Designing a minibinder against a cytidine deaminase

The target is cytidine deaminase from Oceanispirochaeta sp. M1: MNMEELMEKARAAAEFSYSPYSKFRVGAALLCKNGEVITGTNIENRSFGLTVCAERNALGTALGKGITEFEALAVSCPDADYAVSPCGACRQVISEFTTDDFPISFQGDKGEVVNRTMSELFPDNALNELKD

The starting design is an 86-residue minibinder: SRERRLKAVTRAIRRLYRLFLDYPQLMQNPEAVSLIEDIMADFGKYYDEQDMAILERMRRLMAQLAEVLRDSPEVQQIYRELMAVQ

The predicted pose of the binder on its target:
Amino acid sequence: MNMEELMEKARAAAEFSYSPYSKFRVGAALLCKNGEVITGTNIENRSFGLTVCAERNALGTALGKGITEFEALAVSCPDADYAVSPCGACRQVISEFTTDDFPISFQGDKGEVVNRTMSELFPDNALNELKD
Amino acid sequence: SRERRLKAVTRAIRRLYRLFLDYPQLMQNPEAVSLIEDIMADFGKYYDEQDMAILERMRRLMAQLAEVLRDSPEVQQIYRELMAVQ
């Protein structure tokens, strides 16, 4: 599966978003090393601290199935006309399950697919993990 | 236009929402938490109805948030953007 196909799965997942407060649907697609694609959506809550991002939901679903090894992540926000990358909290959470060269795709400023590695999106984590 | 206004408000509110996701320490201020929650609830209604009275309430709430978080340059920038929407 290429990253464009993974992005399409993320985009399709966004249709099931629960986002009544921001009105922005987010979908995530997590490609697992066993070949499965696990999707997630954002789940907003009236109490902001209870909101869960799409990529964290995908990770939680994968872990619930016993899957702990991953190949790639895609994040899509079809309602945005600007770049939407994984949020800082999600980057930190996902970094505990990935390597520095883990590929992440997301939407760029013109709707194009942007491809980055975990270390490019989260350079502080790379410094903190020098001993690994 | 109505469409342009909605787009500008949406952009500002999404930046605000994202800021709180990126910097969870902002959630340690209960006044800020209450204000962001009220702003997001109003934005949901504004998105659907595009009622100017709702936008004006959002602006008042955003002014209060900017005061509570006066030390955040990002919040100040978002505040200025929301106030500049015509």
């Amino acid at each position: 599966m290429n990253m464009e196909e993974l992005m399409e799965k993320a985009r399709a997942a966004a249709e099931f978003s629960y986002s009544p407060y921001s009105k922005f649907r987010v979908g995530a697609a997590l490609l697992c090393k066993n070949g499965e694609v696990i999707t997630g959506t954002n789940i907003e809550n009236r109490s902001f601290g209870l909101t869960v991002c799409a990529e964290r939901n995908a990770l939680g679903t994968a872990l619930g199935k016993g899957i702990t090894e991953f190949e790639a992540l895609a994040v899509s926000c079809p309602d945005a006309d600007y770049a939407v990358s994984p949020c800082g909290a999600c980057r930190q959470v996902i970094s505990e399950f990935t390597t520095d060269d883990f590929p992440i795709s997301f939407q760029g400023d013109k709707g194009e697919v942007v491809n980055r590695t975990m270390s490019e999106l989260f350079p502080d984590n790379a410094l903190n993990e020098l001993k690994d | 236009s109505r469409e342009r206004r909605l787009k500008a408000v949406t952009r500002a509110i999404r930046r605000l929402y994202r800021l709180f996701l990126d910097y969870p320490q902002l959630m340690q201020n209960p006044e800020a938490v209450s204000l962001i929650e009220d702003i997001m609830a109003d934005f949901g209604k504004y998105y659907d109805e595009q009622d100017m009275a709702i936008l004006e309430r959002m602006r008042r709430l955003m002014a209060q948030l900017a005061e509570v978080l006066r030390d955040s340059p990002e919040v100040q920038q978002i505040y200025r953007e929301l106030m500049a929407v015509q």

The site on the target consists mostly of loops, including Pro20 to Phe24 and Asp81 to Cys87, together with the helical residue Phe48. The binder's first helix lays Tyr17, Phe20 and Leu21 against that phenylalanine, while its third helix runs past the target's Tyr21, Ser22 and Lys23. All structures and outcomes here come from computer prediction, and none from measurement. Every edit is to the binder, and each mutant is built from and compared with the incumbent, the best design so far.

1. Lys7 to Tyr, Thr10 to Ser and Phe43 to Arg together underperform the starting design badly in silico. Lys7 only grazes the target's Asp81 and Thr10 has no lasting partner, but Phe43 rests against the target's Ser22 and Lys23. Putting a positive charge beside that lysine may be costly, although the mutant has no reliable pose in which to check.

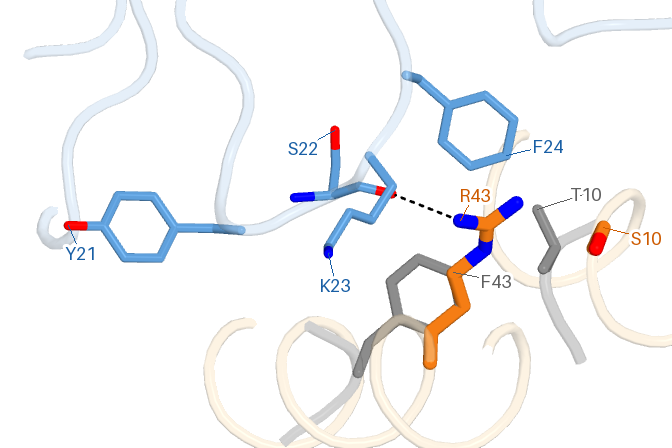
Binder edits Phe43 to Arg and Thr10 to Ser beside the target's Tyr21 to Phe24, with old side chains gray, new ones orange and target residues blue. Only one of the repeated predictions is pictured each time, with dashes for its possible hydrogen bonds; the description keeps to bonds found in a majority of the models.

2. With Arg18 to Val, Phe20 to Tyr and Tyr47 to Leu, the mutant underperforms by a wide margin in silico. In the incumbent, Arg18 hydrogen-bonds to the target's backbone at Ser85 and Pro86, Phe20 meets target Phe48, and Tyr47 lies along target Lys23. Valine cannot make such side-chain hydrogen bonds, but with no dependable model of the complex, the cause stays open.

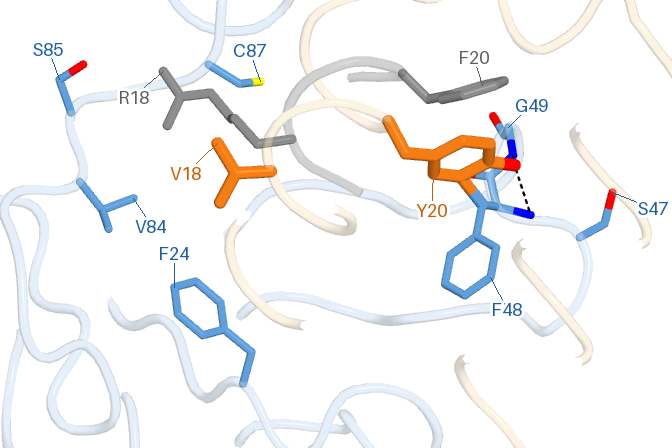
Arg18 to Val and Phe20 to Tyr, with the target's Phe48, Ser85 and Cys87.

3. The single edit Gly44 to Ala outperforms the incumbent in silico and is carried forward. Both residues merely brush the target's Pro20, Tyr21 and Lys23, so the contacts do not explain the gain. Alanine favors helices more than glycine does, and it may steady the third helix while adding little bulk.

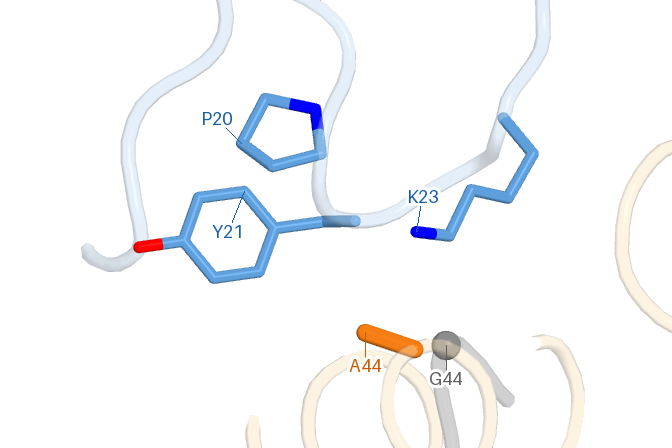
Gly44 to Ala, near the target's Pro20, Tyr21 and Lys23.

4. Combining Arg14 to Lys, Ala41 to Met and Phe43 to Ile gives a mutant that greatly underperforms in silico. In the incumbent, Arg14 touches the target's Phe24 and hydrogen-bonds to its backbone at Ser22, Lys23 and Asp79. Lysine keeps the charge but probably cannot reproduce that network. Ala41, close to target Arg46, and Phe43, against target Ser22, change too, and no trustworthy pose emerges to separate the effects.

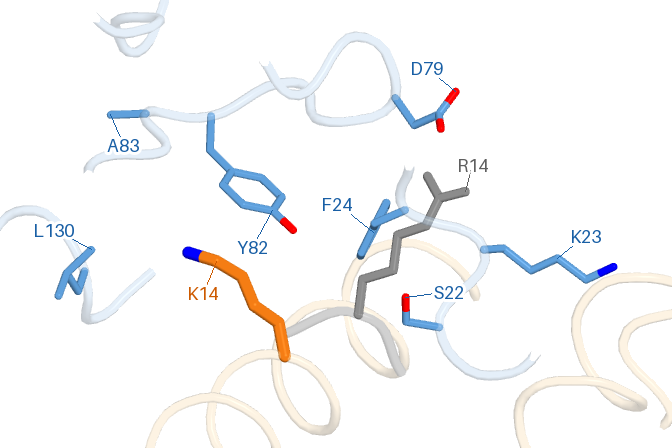
Arg14 to Lys, with the target's Ser22, Lys23, Phe24 and Asp79.

5. Met27 to His, Met40 to Lys and Ala44 to Gln underperform severely in silico. Met27, in the second helix, supplies nonpolar contact with the target's Phe48, and Met40 does the same for its Tyr21 and Ser22. The mutant makes both more polar and enlarges position 44. Lost hydrophobic contact or crowding could be responsible, but the binder's placement is too uncertain to say.

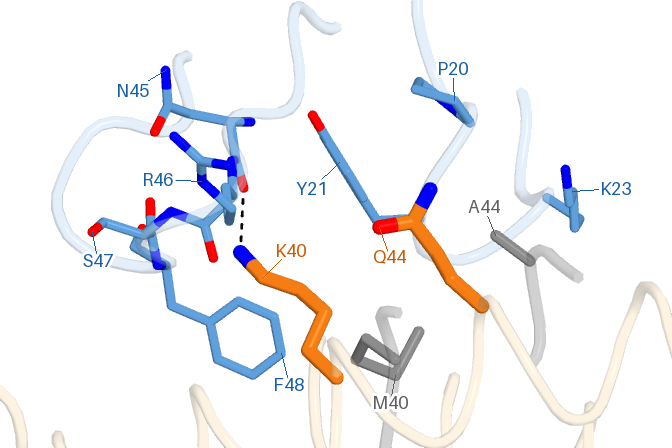
Met40 to Lys and Ala44 to Gln, near the target's Pro20, Tyr21 and Lys23.

6. The mutant carrying Arg18 to Val, Phe20 to Asn and Phe43 to Glu heavily underperforms in silico, with no credible docked arrangement. It gives up a hydrogen bond to the backbone of target Ser85 and the aromatic rings that meet target Phe48 and Ser22. Smaller polar side chains are plausibly poor substitutes for those rings.

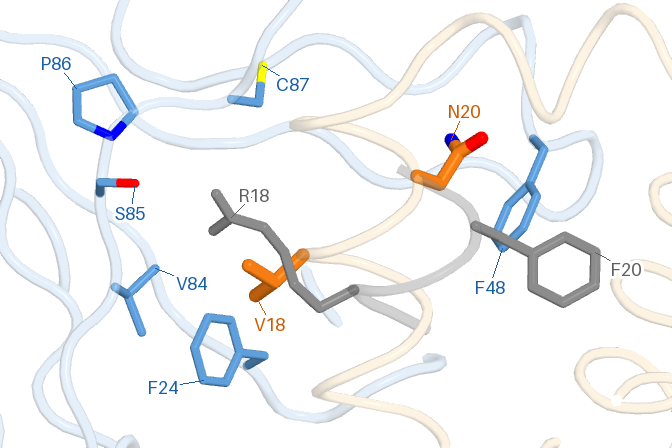
Arg18 to Val and Phe20 to Asn, with the target's Phe48, Ser85 and Pro86.

7. Met27 to Gln performs about level with the incumbent in silico and is not retained. Glutamine lies against the target's Phe48 as methionine does. The two are similar in length and flexibility, which suggests that this contact tolerates a polar tip.

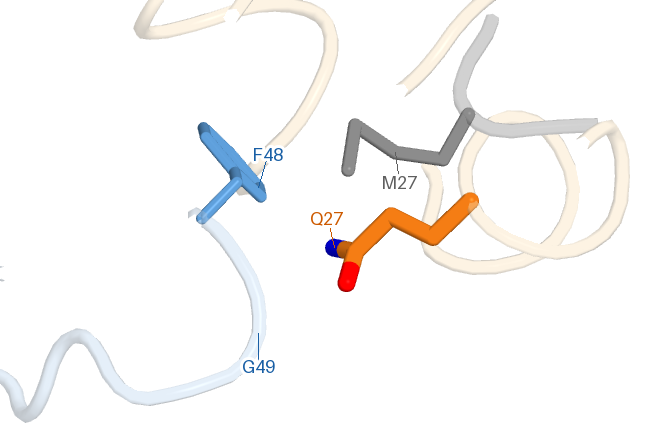
Met27 to Gln, beside the target's Phe48 and Gly49.

8. Arg14 to Lys, Tyr17 to Phe and Asp48 to Glu each look conservative, yet together they underperform drastically in silico. They alter the donor to the target's backbone around Ser22, remove the hydroxyl from a ring lying against target Glu44, and lengthen the acid paired with target Lys23. Polar interactions depend on geometry, so small changes may add up, though the model offers no firm pose to confirm this.

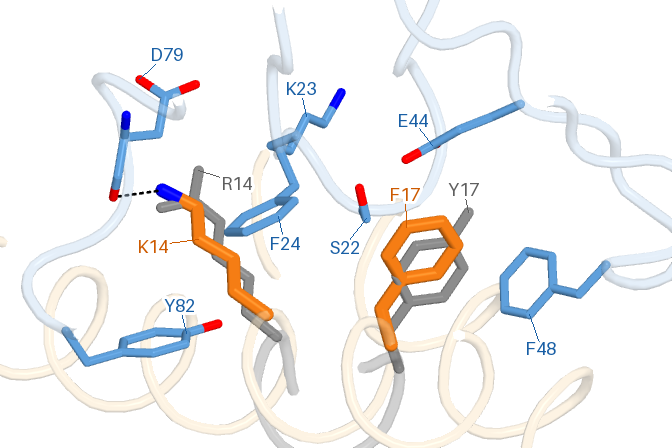
Arg14 to Lys and Tyr17 to Phe, with the target's Ser22, Phe24, Glu44 and Phe48.

9. Thr10 to His, Arg11 to Lys and Arg14 to His outperform the incumbent in silico, and all are carried forward. Positions 10 and 11 previously had no stable partners. Now His10 hydrogen-bonds to the backbone of target Ser22 and leans on Lys23 and Phe24 in the same loop, while Lys11 reaches target Tyr82. His14 gives up arginine's backbone bonds but nestles among the target's Phe24, Tyr82 and Val84, hydrogen-bonding to the tyrosine. Elsewhere, binder Ile36 gains contact with target Phe48. Histidine offers both a flat ring and hydrogen bonding, which seems to suit these aromatic loops, but the credit belongs to the set.

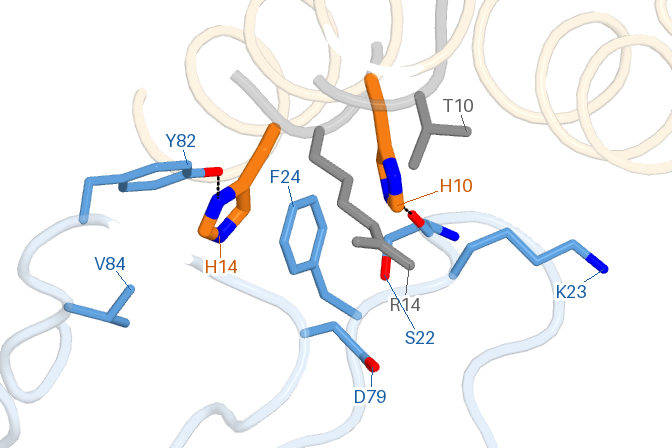
Arg14 to His and Thr10 to His, with the target's Ser22, Phe24, Tyr82 and Val84.

10. On its own, Met40 to Val underperforms sharply in silico. Valine keeps contact with the target's Tyr21 but trades its Ser22 for its Phe48. Meanwhile binder Phe20 and Leu21 lose target Phe48, and His10 loses target Phe24. A short side chain branched close to the backbone may fit poorly here and shift the whole binder.

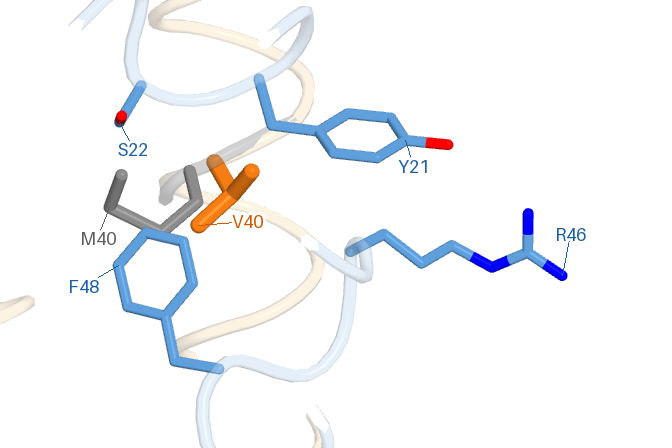
Met40 to Val, among the target's Tyr21, Ser22 and Phe48.

11. With Met27 to Gln, Ile36 to Phe and Met40 to Leu, the mutant outperforms in silico and becomes the incumbent. Gln27 and Phe36 both maintain contact with the target's Phe48, and Leu40 keeps its Tyr21 while releasing its Ser22. Binder Arg18 also sits near the like-charged target Arg91. Since Gln27 alone was neutral earlier, the gain probably involves the other edits. Phe36 offers ring-to-ring contact, and leucine preserves more of methionine's reach than valine does.

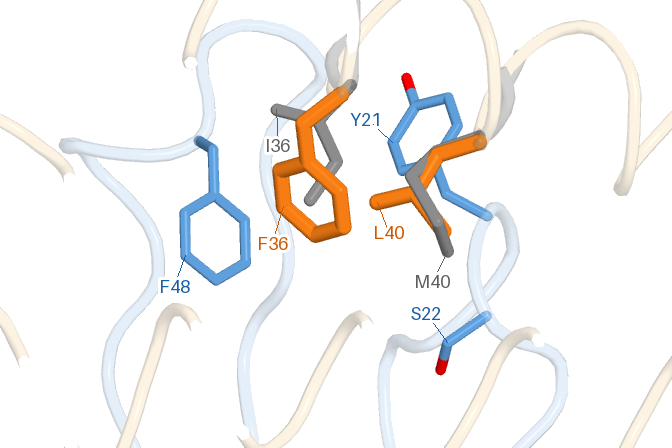
Met40 to Leu and Ile36 to Phe, with the target's Tyr21, Ser22 and Phe48.

12. His14 to Asn, Leu40 to Glu and Ala41 to Phe underperform by a large amount in silico. Asn14 retains the hydrogen bond to target Tyr82 but loses the close fit against that residue and Val84. Glu40 brings a negative charge near the target's Glu44. Phe41 gains contact with the target's Tyr21 and Arg46, which apparently does not make up for the lost ring and the likely repulsion.

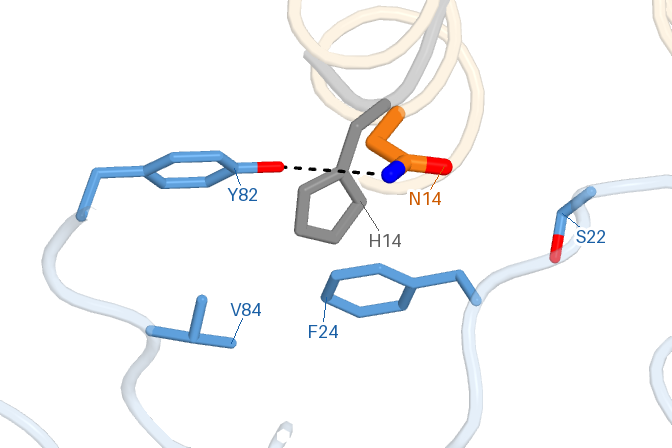
His14 to Asn, with the target's Phe24, Tyr82 and Val84.

13. The combination of Arg18 to Val, Phe20 to Val and Tyr47 to Trp underperforms in silico. Val18 has no persistent partner, whereas arginine engages the target's Ser85, Pro86 and Cys87. Val20 still meets target Phe48 and Trp47 still meets target Lys23, but binder Asp48 loses its salt bridge to that lysine. The missing polar interactions may outweigh any relief from removing a charge near target Arg91.

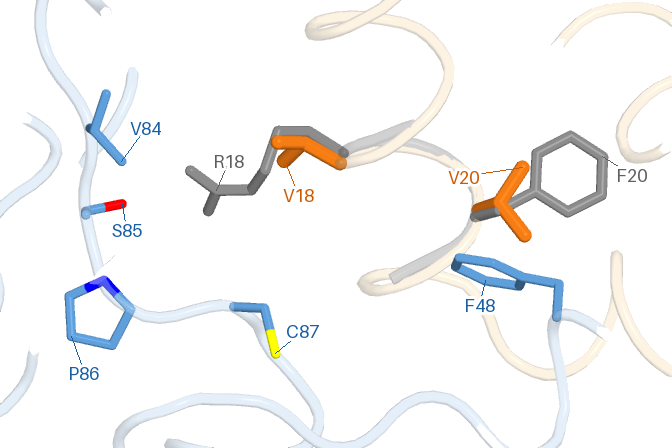
Arg18 to Val and Phe20 to Val, with the target's Phe48, Ser85, Pro86 and Cys87.

14. Lys11 to Phe, Gln27 to Ile and Ala44 to Val jointly underperform the incumbent in silico. Phe11 extends its contacts from the target's Tyr82 to its Phe24 and Asp81, and the other edited positions keep their partners. However, Arg18 loses its hydrogen bond to target Pro86 and Leu40 leaves target Tyr21. The added hydrophobic bulk may disturb the fit elsewhere.

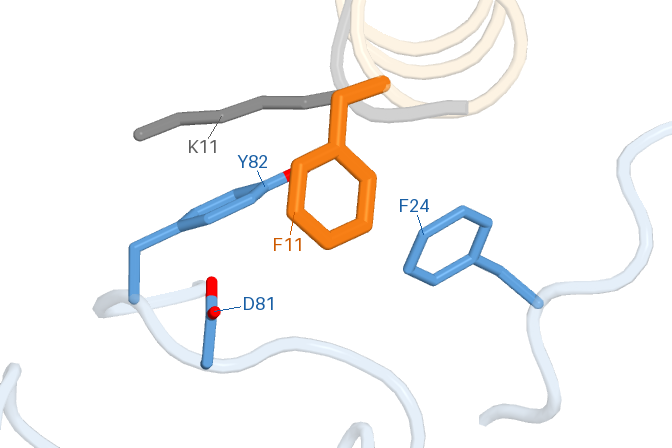
Lys11 to Phe, beside the target's Phe24, Asp81 and Tyr82.

15. A mutant with Arg18 to Trp, Ala44 to Lys and Tyr47 to Pro underperforms steeply in silico. Trp18 lies against the target's Val84 and Cys87 without arginine's backbone hydrogen bonds. Lys44 adds contacts with the target's Pro20 and Lys23, but binder Asp48 loses its salt bridge and binder Glu37 no longer rests against target Phe48. Pro47 still touches target Lys23, although proline may distort the third helix.

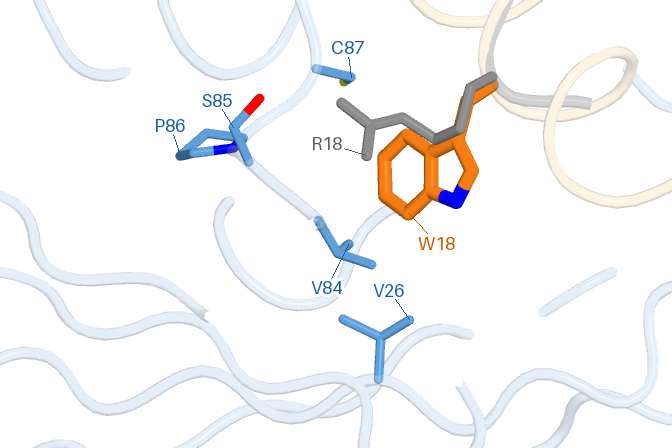
Arg18 to Trp, with the target's Val84 to Cys87.

16. Alone, His10 to Gln underperforms in silico. Glutamine still touches the target's Phe24, but its hydrogen bond moves from the backbone of Ser22 to that of Lys23, and it no longer nestles against the lysine. Binder Lys7 also loses a salt bridge to target Asp81. The rigid histidine ring probably fits this loop better than a flexible amide does.

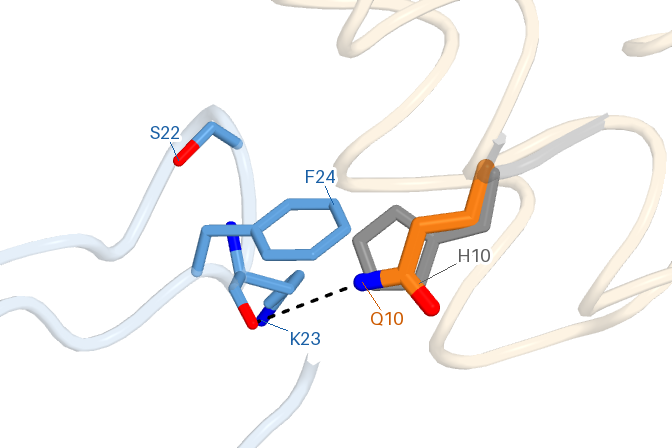
His10 to Gln, beside the target's Ser22, Lys23 and Phe24.

17. Lys11 to Arg is roughly a match for the incumbent in silico, so lysine stays. Either long, basic side chain lies against the target's Tyr82. This reversal suggests that the histidines account for most of the gain in mutant 9.

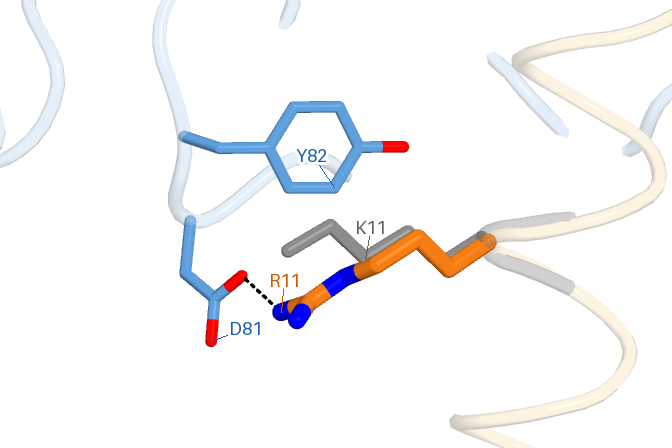
Lys11 to Arg, near the target's Asp81 and Tyr82.

18. The lone edit Phe20 to Tyr underperforms in silico. The ring stays against the target's Phe48, and the new hydroxyl hydrogen-bonds to the backbone of target Gly49. Binder Leu21 and Gln27, however, both lose contact with that phenylalanine, while Leu40 gains it. Accommodating the hydroxyl seems to rearrange the surrounding cluster at a cost the hydrogen bond does not repay.

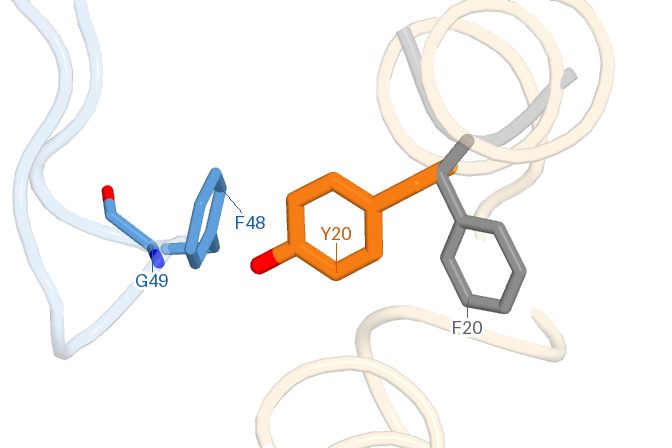
Phe20 to Tyr, beside the target's Phe48 and Gly49.

19. Phe20 to Met, Ala41 to Glu and Ala44 to Leu substantially underperform in silico. Met20 still meets the target's Phe48, Glu41 forms no lasting pair with the nearby target Arg46, and Leu44 spreads from target Tyr21 to Lys23. Binder Tyr17 switches its hydrogen bond from target Glu44 to Thr51, and binder Leu21 exchanges target Cys53 for Thr51. These shifts suggest a less favorable seating of the first helix.

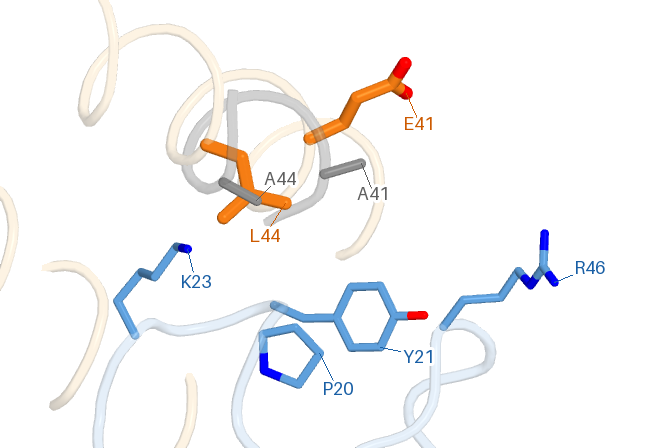
Ala44 to Leu and Ala41 to Glu, with the target's Tyr21, Lys23 and Arg46.

The best design is mutant 11, which far outperforms the starting design in silico and has a confidently predicted interface. It differs from the start by His10, Lys11, His14, Gln27, Phe36, Leu40 and Ala44.

Its sequence is: SRERRLKAVHKAIHRLYRLFLDYPQLQQNPEAVSLFEDILADFAKYYDEQDMAILERMRRLMAQLAEVLRDSPEVQQIYRELMAVQ

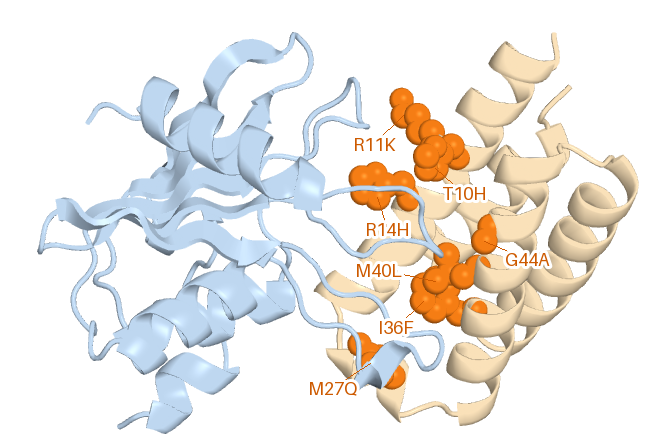
The whole final complex, with the target pale blue, the binder pale orange and side chains that differ from the start as orange spheres.

The predictions favor a binder that surrounds the target's Phe48 with mostly aromatic and aliphatic side chains: Tyr17, Phe20, Leu21 and Phe36, with glutamine or methionine at position 27. Against the target's Tyr21, they favor leucine or methionine at position 40 and a small alanine at 44. The target's loops around Phe24 and Tyr82 appear to suit rings that can also hydrogen-bond, such as histidines at 10 and 14, with lysine or arginine at 11.

The favored design also keeps its polar anchors. Binder Tyr17 bonds to target Glu44, and binder Arg18 and Asp22 to the target's backbone between Ser85 and Gly88. Binder Lys7 pairs with target Asp81, binder Glu37 and Asp38 with target Arg46, and binder Asp48 with target Lys23, a residue also flanked by the binder's Phe43 and Tyr47.

The clearest predicted warnings, from single edits, are against valine at 40, tyrosine at 20 and glutamine at 10. Replacing Arg18 or Phe43, charging position 40 and enlarging Ala44 also fare poorly, though they appear only in combinations. Throughout, the predictions tend to favor edits that leave neighboring contacts intact over those that gain a local contact at their expense.